# Nanobody substitutions against a Gemmatimonadota DUF4390 domain-containing protein

The surface covered here is a mixed one: an acidic helix with aromatic residues along it, flanked by strands and loops that offer hydrophobic, polar and charged side chains. The target is the DUF4390 domain-containing protein from Gemmatimonadota, and the binder is a nanobody. Structures and binding effects alike come from a structure prediction model and its scoring of the interface; nothing is measured.

Target sequence: MRLAVLLGALLAGRLGGQERPALRVDLGGTDPPEALVSVRDLLSEQRFLQALESGFPLYVEYQVTLRRTGSWRDRTVGQPVVWEYVVLLDPVRERFTVETPDGTESLPDRGALRPRLAQVYRVPLDPGAPGEYYYAGEVTARTLSDQDVDETFAWLKGQSGRPGLLDRIARRVLVEVAPLPRLKLSARSAMFVWR

Starting binder sequence: DVQLVESGGGSVQAGGSLRLSCAASGKTSSIGAMGWFRQAPGKEREGVAAGVTFNGRTYYADSVKGRFTVSLDNAENTVYLQMNSLKPEDTALYYCAAMTYQRLFRGGRGLFDYWGQGTQVTVSS

Numbers run sequentially along each chain. On the target, the helix presents D146, V149, D150, F153 and W155; P57 and L144 lie in loops, while Y59, E84, V86 and L88 lie in strands. The binder meets them mainly with its three CDR loops. Each mutant below is built on the running best, which at first is the starting design.

## 1. Y101W and Q102A

This mutant changes two neighbors in CDR3. It is superior to the starting design by the score and becomes the running best. Binder Y101 packs on target P57, V86 and L88; W101 keeps P57 and V86. Q102 lies against target E84, whereas A102 lies against Y59. In CDR1, K27 gains a salt bridge with target D102. A broad aromatic and a small nonpolar residue plausibly suit this hydrophobic patch, but the two substitutions share the credit.

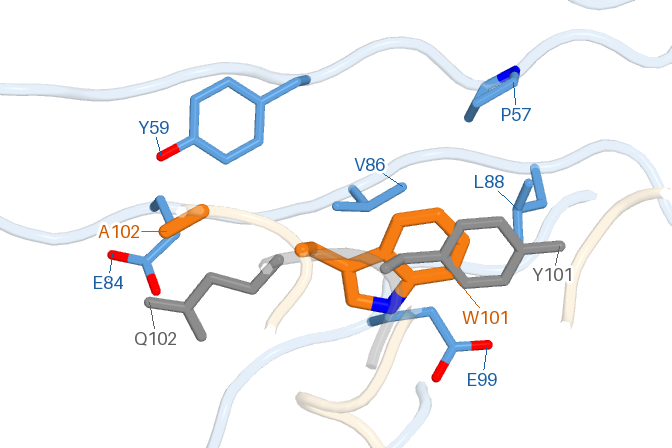
Y101W and Q102A on the binder, old side chains gray and new ones orange, with target residues P57, Y59, E84, V86, L88 and E99 in blue. The close-ups each come from a single predicted structure, whose polar contacts are dashed; a bond that most other predictions lack is treated as absent in the text.

## 2. S29Q

The substitution is in CDR1. It is expected to hurt, so the running best stays. Binder S29 hydrogen-bonds to the backbone of target T100 and G103 and packs on G103. Q29 retains only the packing. K27 nearby also loses its salt bridge with target D102 and its contact with P101. Glutamine is polar too, so the likelier problem is its size: the longer side chain may not fit where serine does.

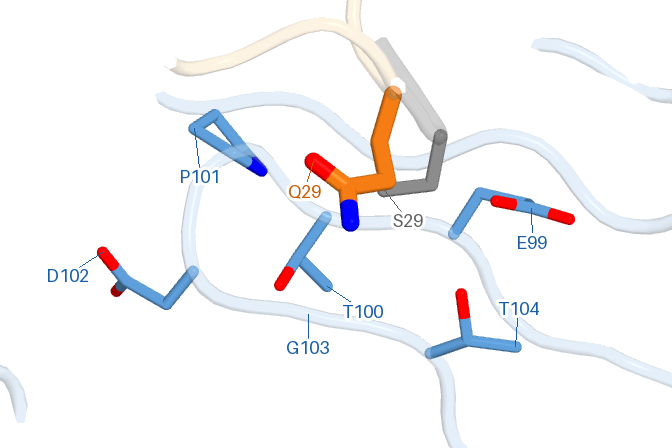
S29Q on the binder, with target residues E99, T100, P101, D102, G103 and T104.

## 3. Y59I and G107Y

One substitution falls in CDR2, the other in CDR3. The modelled interaction is essentially unchanged, and the mutant is not carried forward. Binder Y59 packs on target V149, D150 and F153 and hydrogen-bonds to D150. I59 gives up that hydrogen bond but packs on F153 and L156. Y107 finds no lasting contact on the target. Hydrophobic packing by isoleucine may offset the lost polar contact, though a contribution from Y107 cannot be excluded.

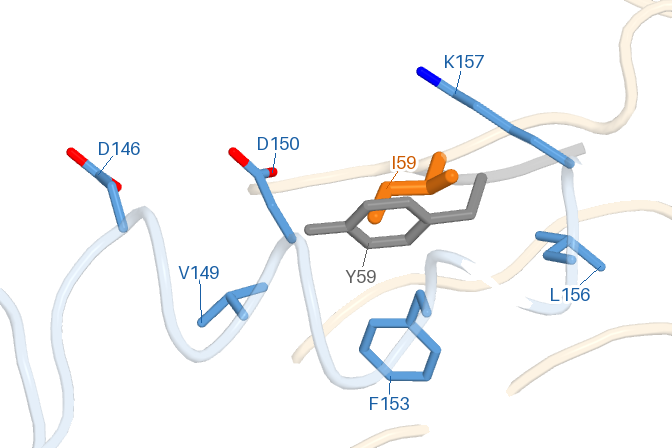
Y59I on the binder, with target residues D146, V149, D150, F153, L156 and K157.

## 4. A33S and G110Y

Here CDR1 and CDR3 each take one substitution. The mutant is inferior by the score, and the running best is kept. Binder A33 packs on the ring of target F153; S33 only grazes it. Y110, by contrast, gains packing on target W155, where G110 makes little contact. A polar hydroxyl probably suits the F153 ring less well than a plain methyl, but the pair is not separated.

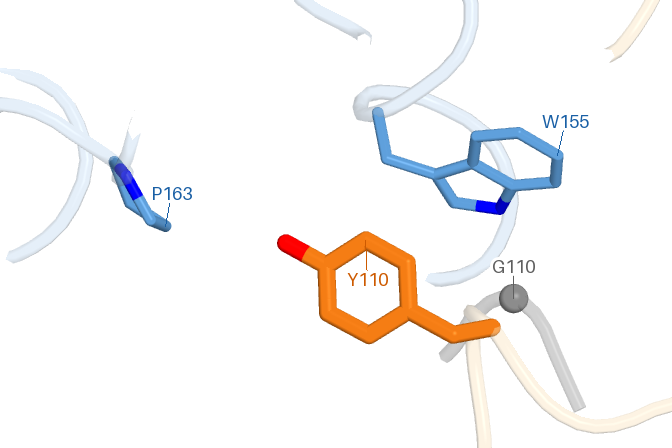
G110Y on the binder, with target residues W155 and P163.

## 5. F54L and R57G

Both substitutions sit in CDR2. The modelled interaction gets much weaker, and the running best stands. Binder F54 packs on target P57, L144 and V149; L54 still reaches P57 and touches F56, but loses L144 and V149. R57 packs on target D146 and forms a salt bridge with D150, all of which G57 gives up. Losing a positive charge beside two acids is a likely part of the damage, with the smaller residue at 54 possibly adding to it.

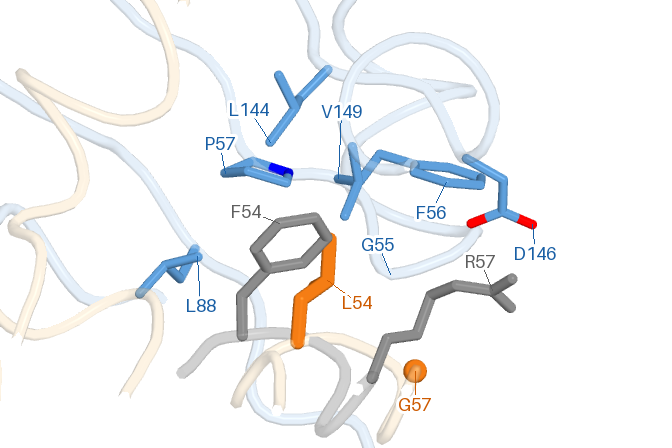
F54L and R57G on the binder, with target residues G55, F56, P57, L88, L144, D146 and V149.

## 6. V52I and L104Q

This mutant pairs a CDR2 substitution with one in CDR3. It is far inferior by the score and is dropped. Binder I52 packs on target V149 and F153, just as V52 does. L104 packs on target L144, T152 and F153, but Q104 merely brushes T152. The contacts therefore point toward position 104, where a polar amide probably suits a largely hydrophobic pocket poorly. They do not prove that V52I is harmless.

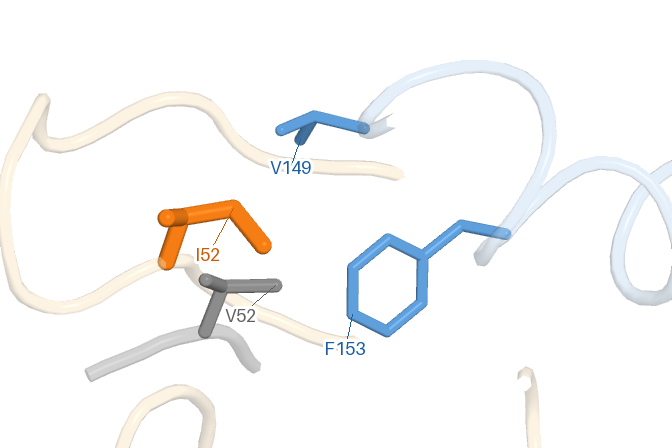
V52I on the binder, with target residues V149 and F153.

## 7. R57A and M99I

The substitutions are in CDR2 and CDR3. Together they are expected to hurt badly, so the running best remains. A57 has no steady contact with the target, and the salt bridge from binder R57 to target D150 is gone, as is the packing on D146. M99 packs on target T152 and F153, while I99 makes only faint contact with either. Loss of charge at 57 again offers a reasonable explanation, but M99I may contribute.

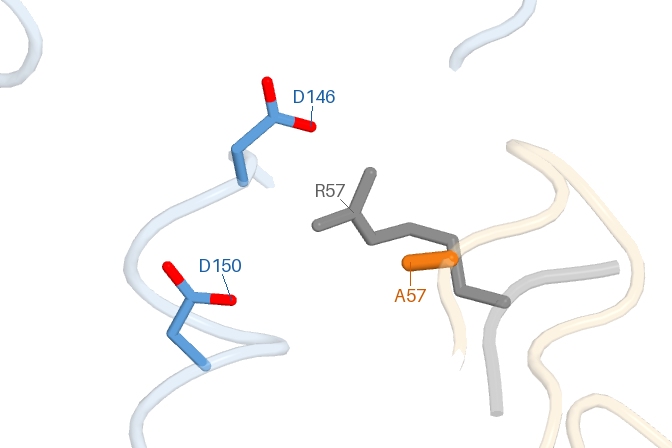
R57A on the binder, with target residues D146 and D150.

## 8. F54D and R109Y

CDR2 and CDR3 change together. The mutant is far inferior by the score, and the running best is retained. Binder F54 packs on target P57, L144 and V149, while R109 makes only slight contact with T152 and W155. The model does not place D54 or Y109 reliably, so their new contacts cannot be read. A charged, smaller residue in place of phenylalanine would be expected to suit this hydrophobic site poorly.

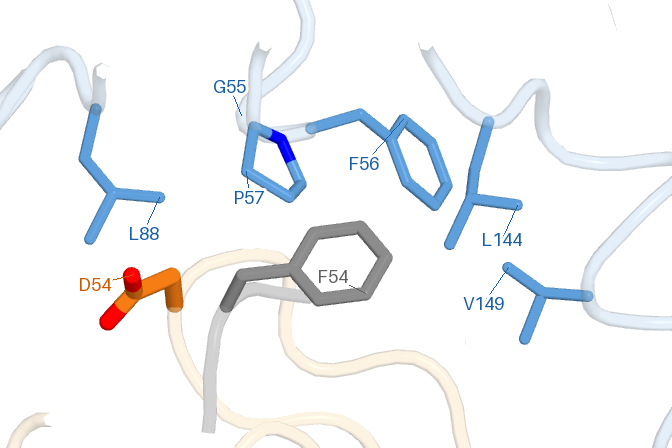
F54D on the binder, with target residues G55, F56, P57, L88, L144 and V149.

## 9. S30M

This is a lone CDR1 substitution. The modelled interaction gets stronger, and the mutant becomes the running best. Binder S30 packs on target P101; M30 covers P101, T100 and E84. The gain comes even though K27 loses its salt bridge with target D102 and S29 loses its hydrogen bond to the backbone of G103. The longer, nonpolar side chain probably repays those losses by covering more surface.

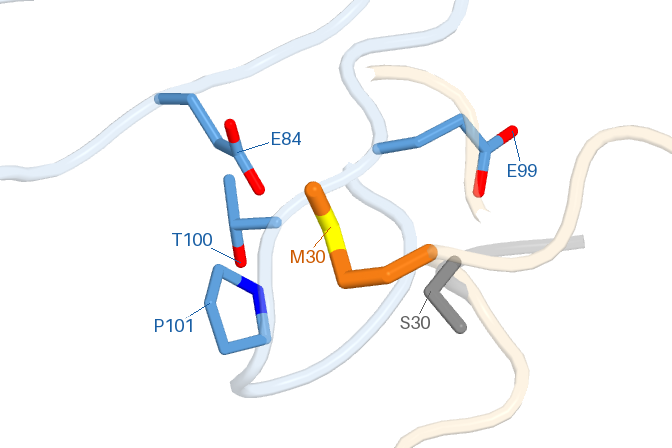
S30M on the binder, with target residues E84, E99, T100 and P101.

## 10. K27W and L104N

One substitution lies in CDR1, the other in CDR3. The mutant is expected to bind far less well, and the running best stays. Binder K27 packs on target P101, and L104 on L144, T152 and F153. Neither new side chain has a trustworthy position in the model. Polar asparagine is a plausible liability where leucine meets hydrophobic residues, but K27W cannot be cleared of blame.

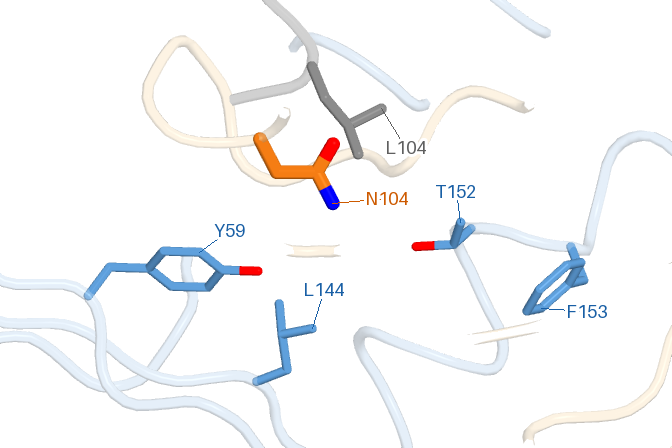
L104N on the binder, with target residues Y59, L144, T152 and F153.

## 11. G32A and R106K

CDR1 and CDR3 are each altered once. The mutant is superior by the score and becomes the running best. Neither G32 nor A32 touches the target steadily. Binder R106 forms a salt bridge with target E61 but sits close to the like-charged R142; K106 keeps the salt bridge without that close approach. Less repulsion may help, though G32A could account for some or all of the gain.

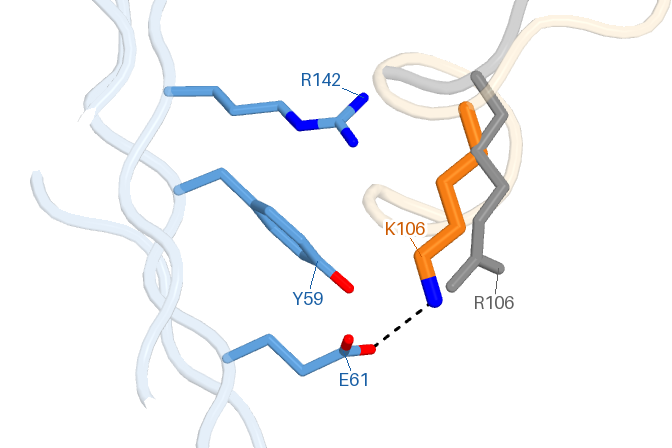
R106K on the binder, with target residues Y59, E61 and R142.

## 12. F54K

This CDR2 substitution is made alone. It weakens the modelled interaction severely and is not kept. Binder F54 packs on target P57, L88 and V149, whereas K54 scarcely meets G55. K27 also loses its packing on target P101, and W101 its packing on Y59. A charged side chain is probably a poor replacement for an aromatic ring among hydrophobic neighbors.

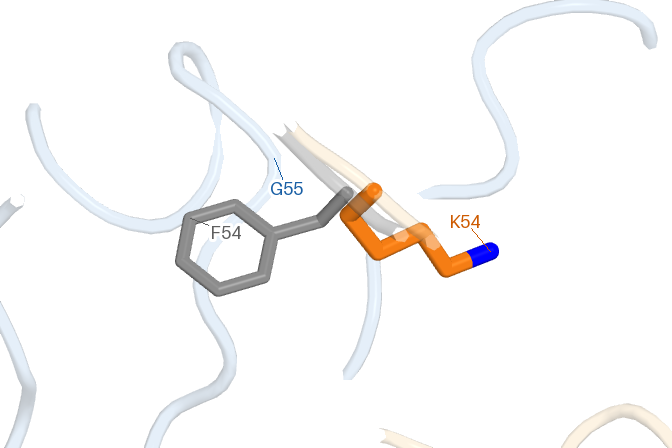
F54K on the binder, with the old binder laid onto the new pose and target residue G55 shown.

## 13. M30S and K106R

Both positions return to their starting residues, while A32 remains. The mutant is inferior by the score, so the running best holds. Binder M30 packs on target E84, T100 and P101; S30 makes only light contact with T100 and P101. R106 keeps the salt bridge with target E61. The lost packing at 30 is the clearer explanation, and it agrees with the lone S30M result.

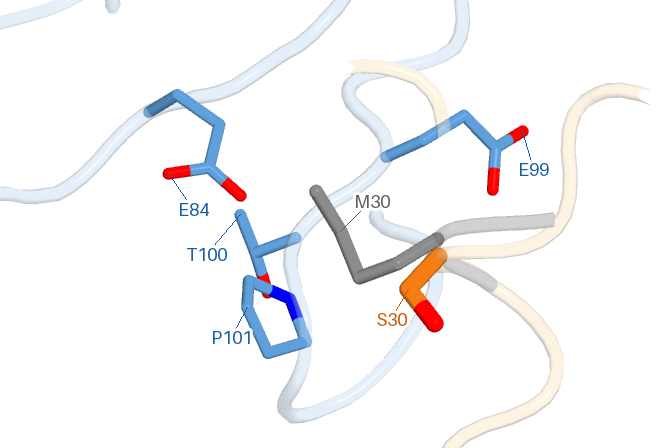
M30S on the binder, with target residues E84, E99, T100 and P101.

## 14. R109Y

This CDR3 substitution now stands alone. It leaves the modelled interaction about level, and the running best is unchanged. Binder R109 forms a salt bridge with target E151. Y109 instead packs on E151, T152, R171 and R172. Broader packing may compensate for the lost charge pairing.

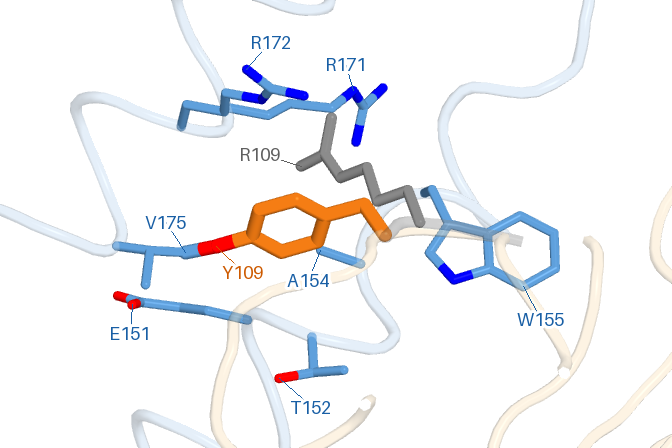
R109Y on the binder, with target residues E151, T152, A154, W155, R171, R172 and V175.

## 15. A102F

The substitution is in CDR3. It is expected to hurt, and the running best stays in place. Binder A102 packs on target Y59; F102 leaves it for E84, Y85, V86, T100 and P101. K27 and S29 also exchange some of their contacts for others. The wider packing does not explain the poorer result.

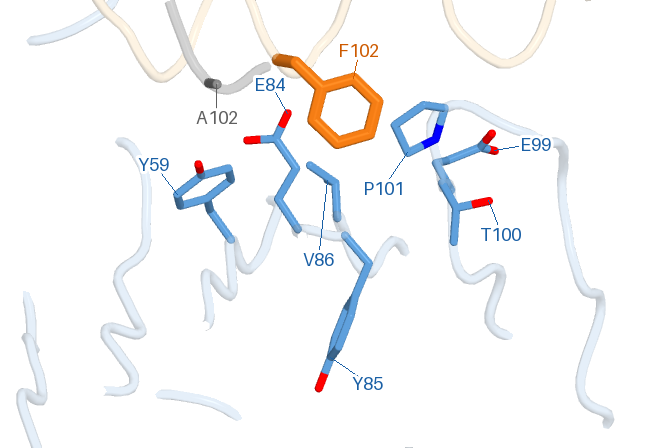
A102F on the binder, with target residues Y59, E84, Y85, V86, E99, T100 and P101.

## The final design

The overall best is the mutant with G32A and R106K, which also carries Y101W, Q102A and S30M. Its predicted binding is far stronger than the starting design's.

Final binder sequence: DVQLVESGGGSVQAGGSLRLSCAASGKTSMIAAMGWFRQAPGKEREGVAAGVTFNGRTYYADSVKGRFTVSLDNAENTVYLQMNSLKPEDTALYYCAAMTWARLFKGGRGLFDYWGQGTQVTVSS

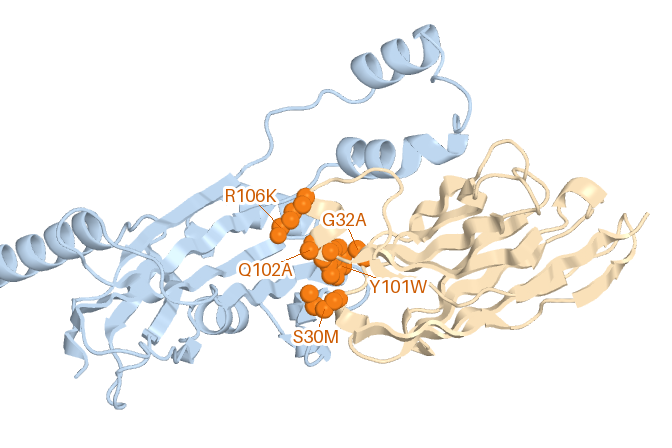
The whole final complex, target pale blue and binder pale orange, with side chains that differ from the start as orange spheres.

## What this target wants from a binder

The predictions favor a large aromatic at binder position 54, against target P57, L88 and V149. Lysine there fails badly on its own; leucine and aspartate fail in pairs. Position 104 appears to need a hydrophobic side chain, since both polar replacements do badly, though never alone. Position 57 favors a positive charge facing target D146 and D150, again with the doubt that comes from paired substitutions.

In CDR1, methionine at 30 has the clearest support, while 29 favors serine over glutamine. Alanine at 33 is the safer choice beside F153. In CDR3, tryptophan at 101 with alanine at 102 is favored as a pair, and phenylalanine at 102 is best avoided. Position 106 should keep a positive charge for target E61; the preference for lysine over arginine is unproven. Position 109 accepts arginine or tyrosine, and 59 may tolerate isoleucine.

Above all, the predictions advise against putting polar or charged groups into the hydrophobic sites, removing the charge at 57, or judging a substitution by added contacts alone.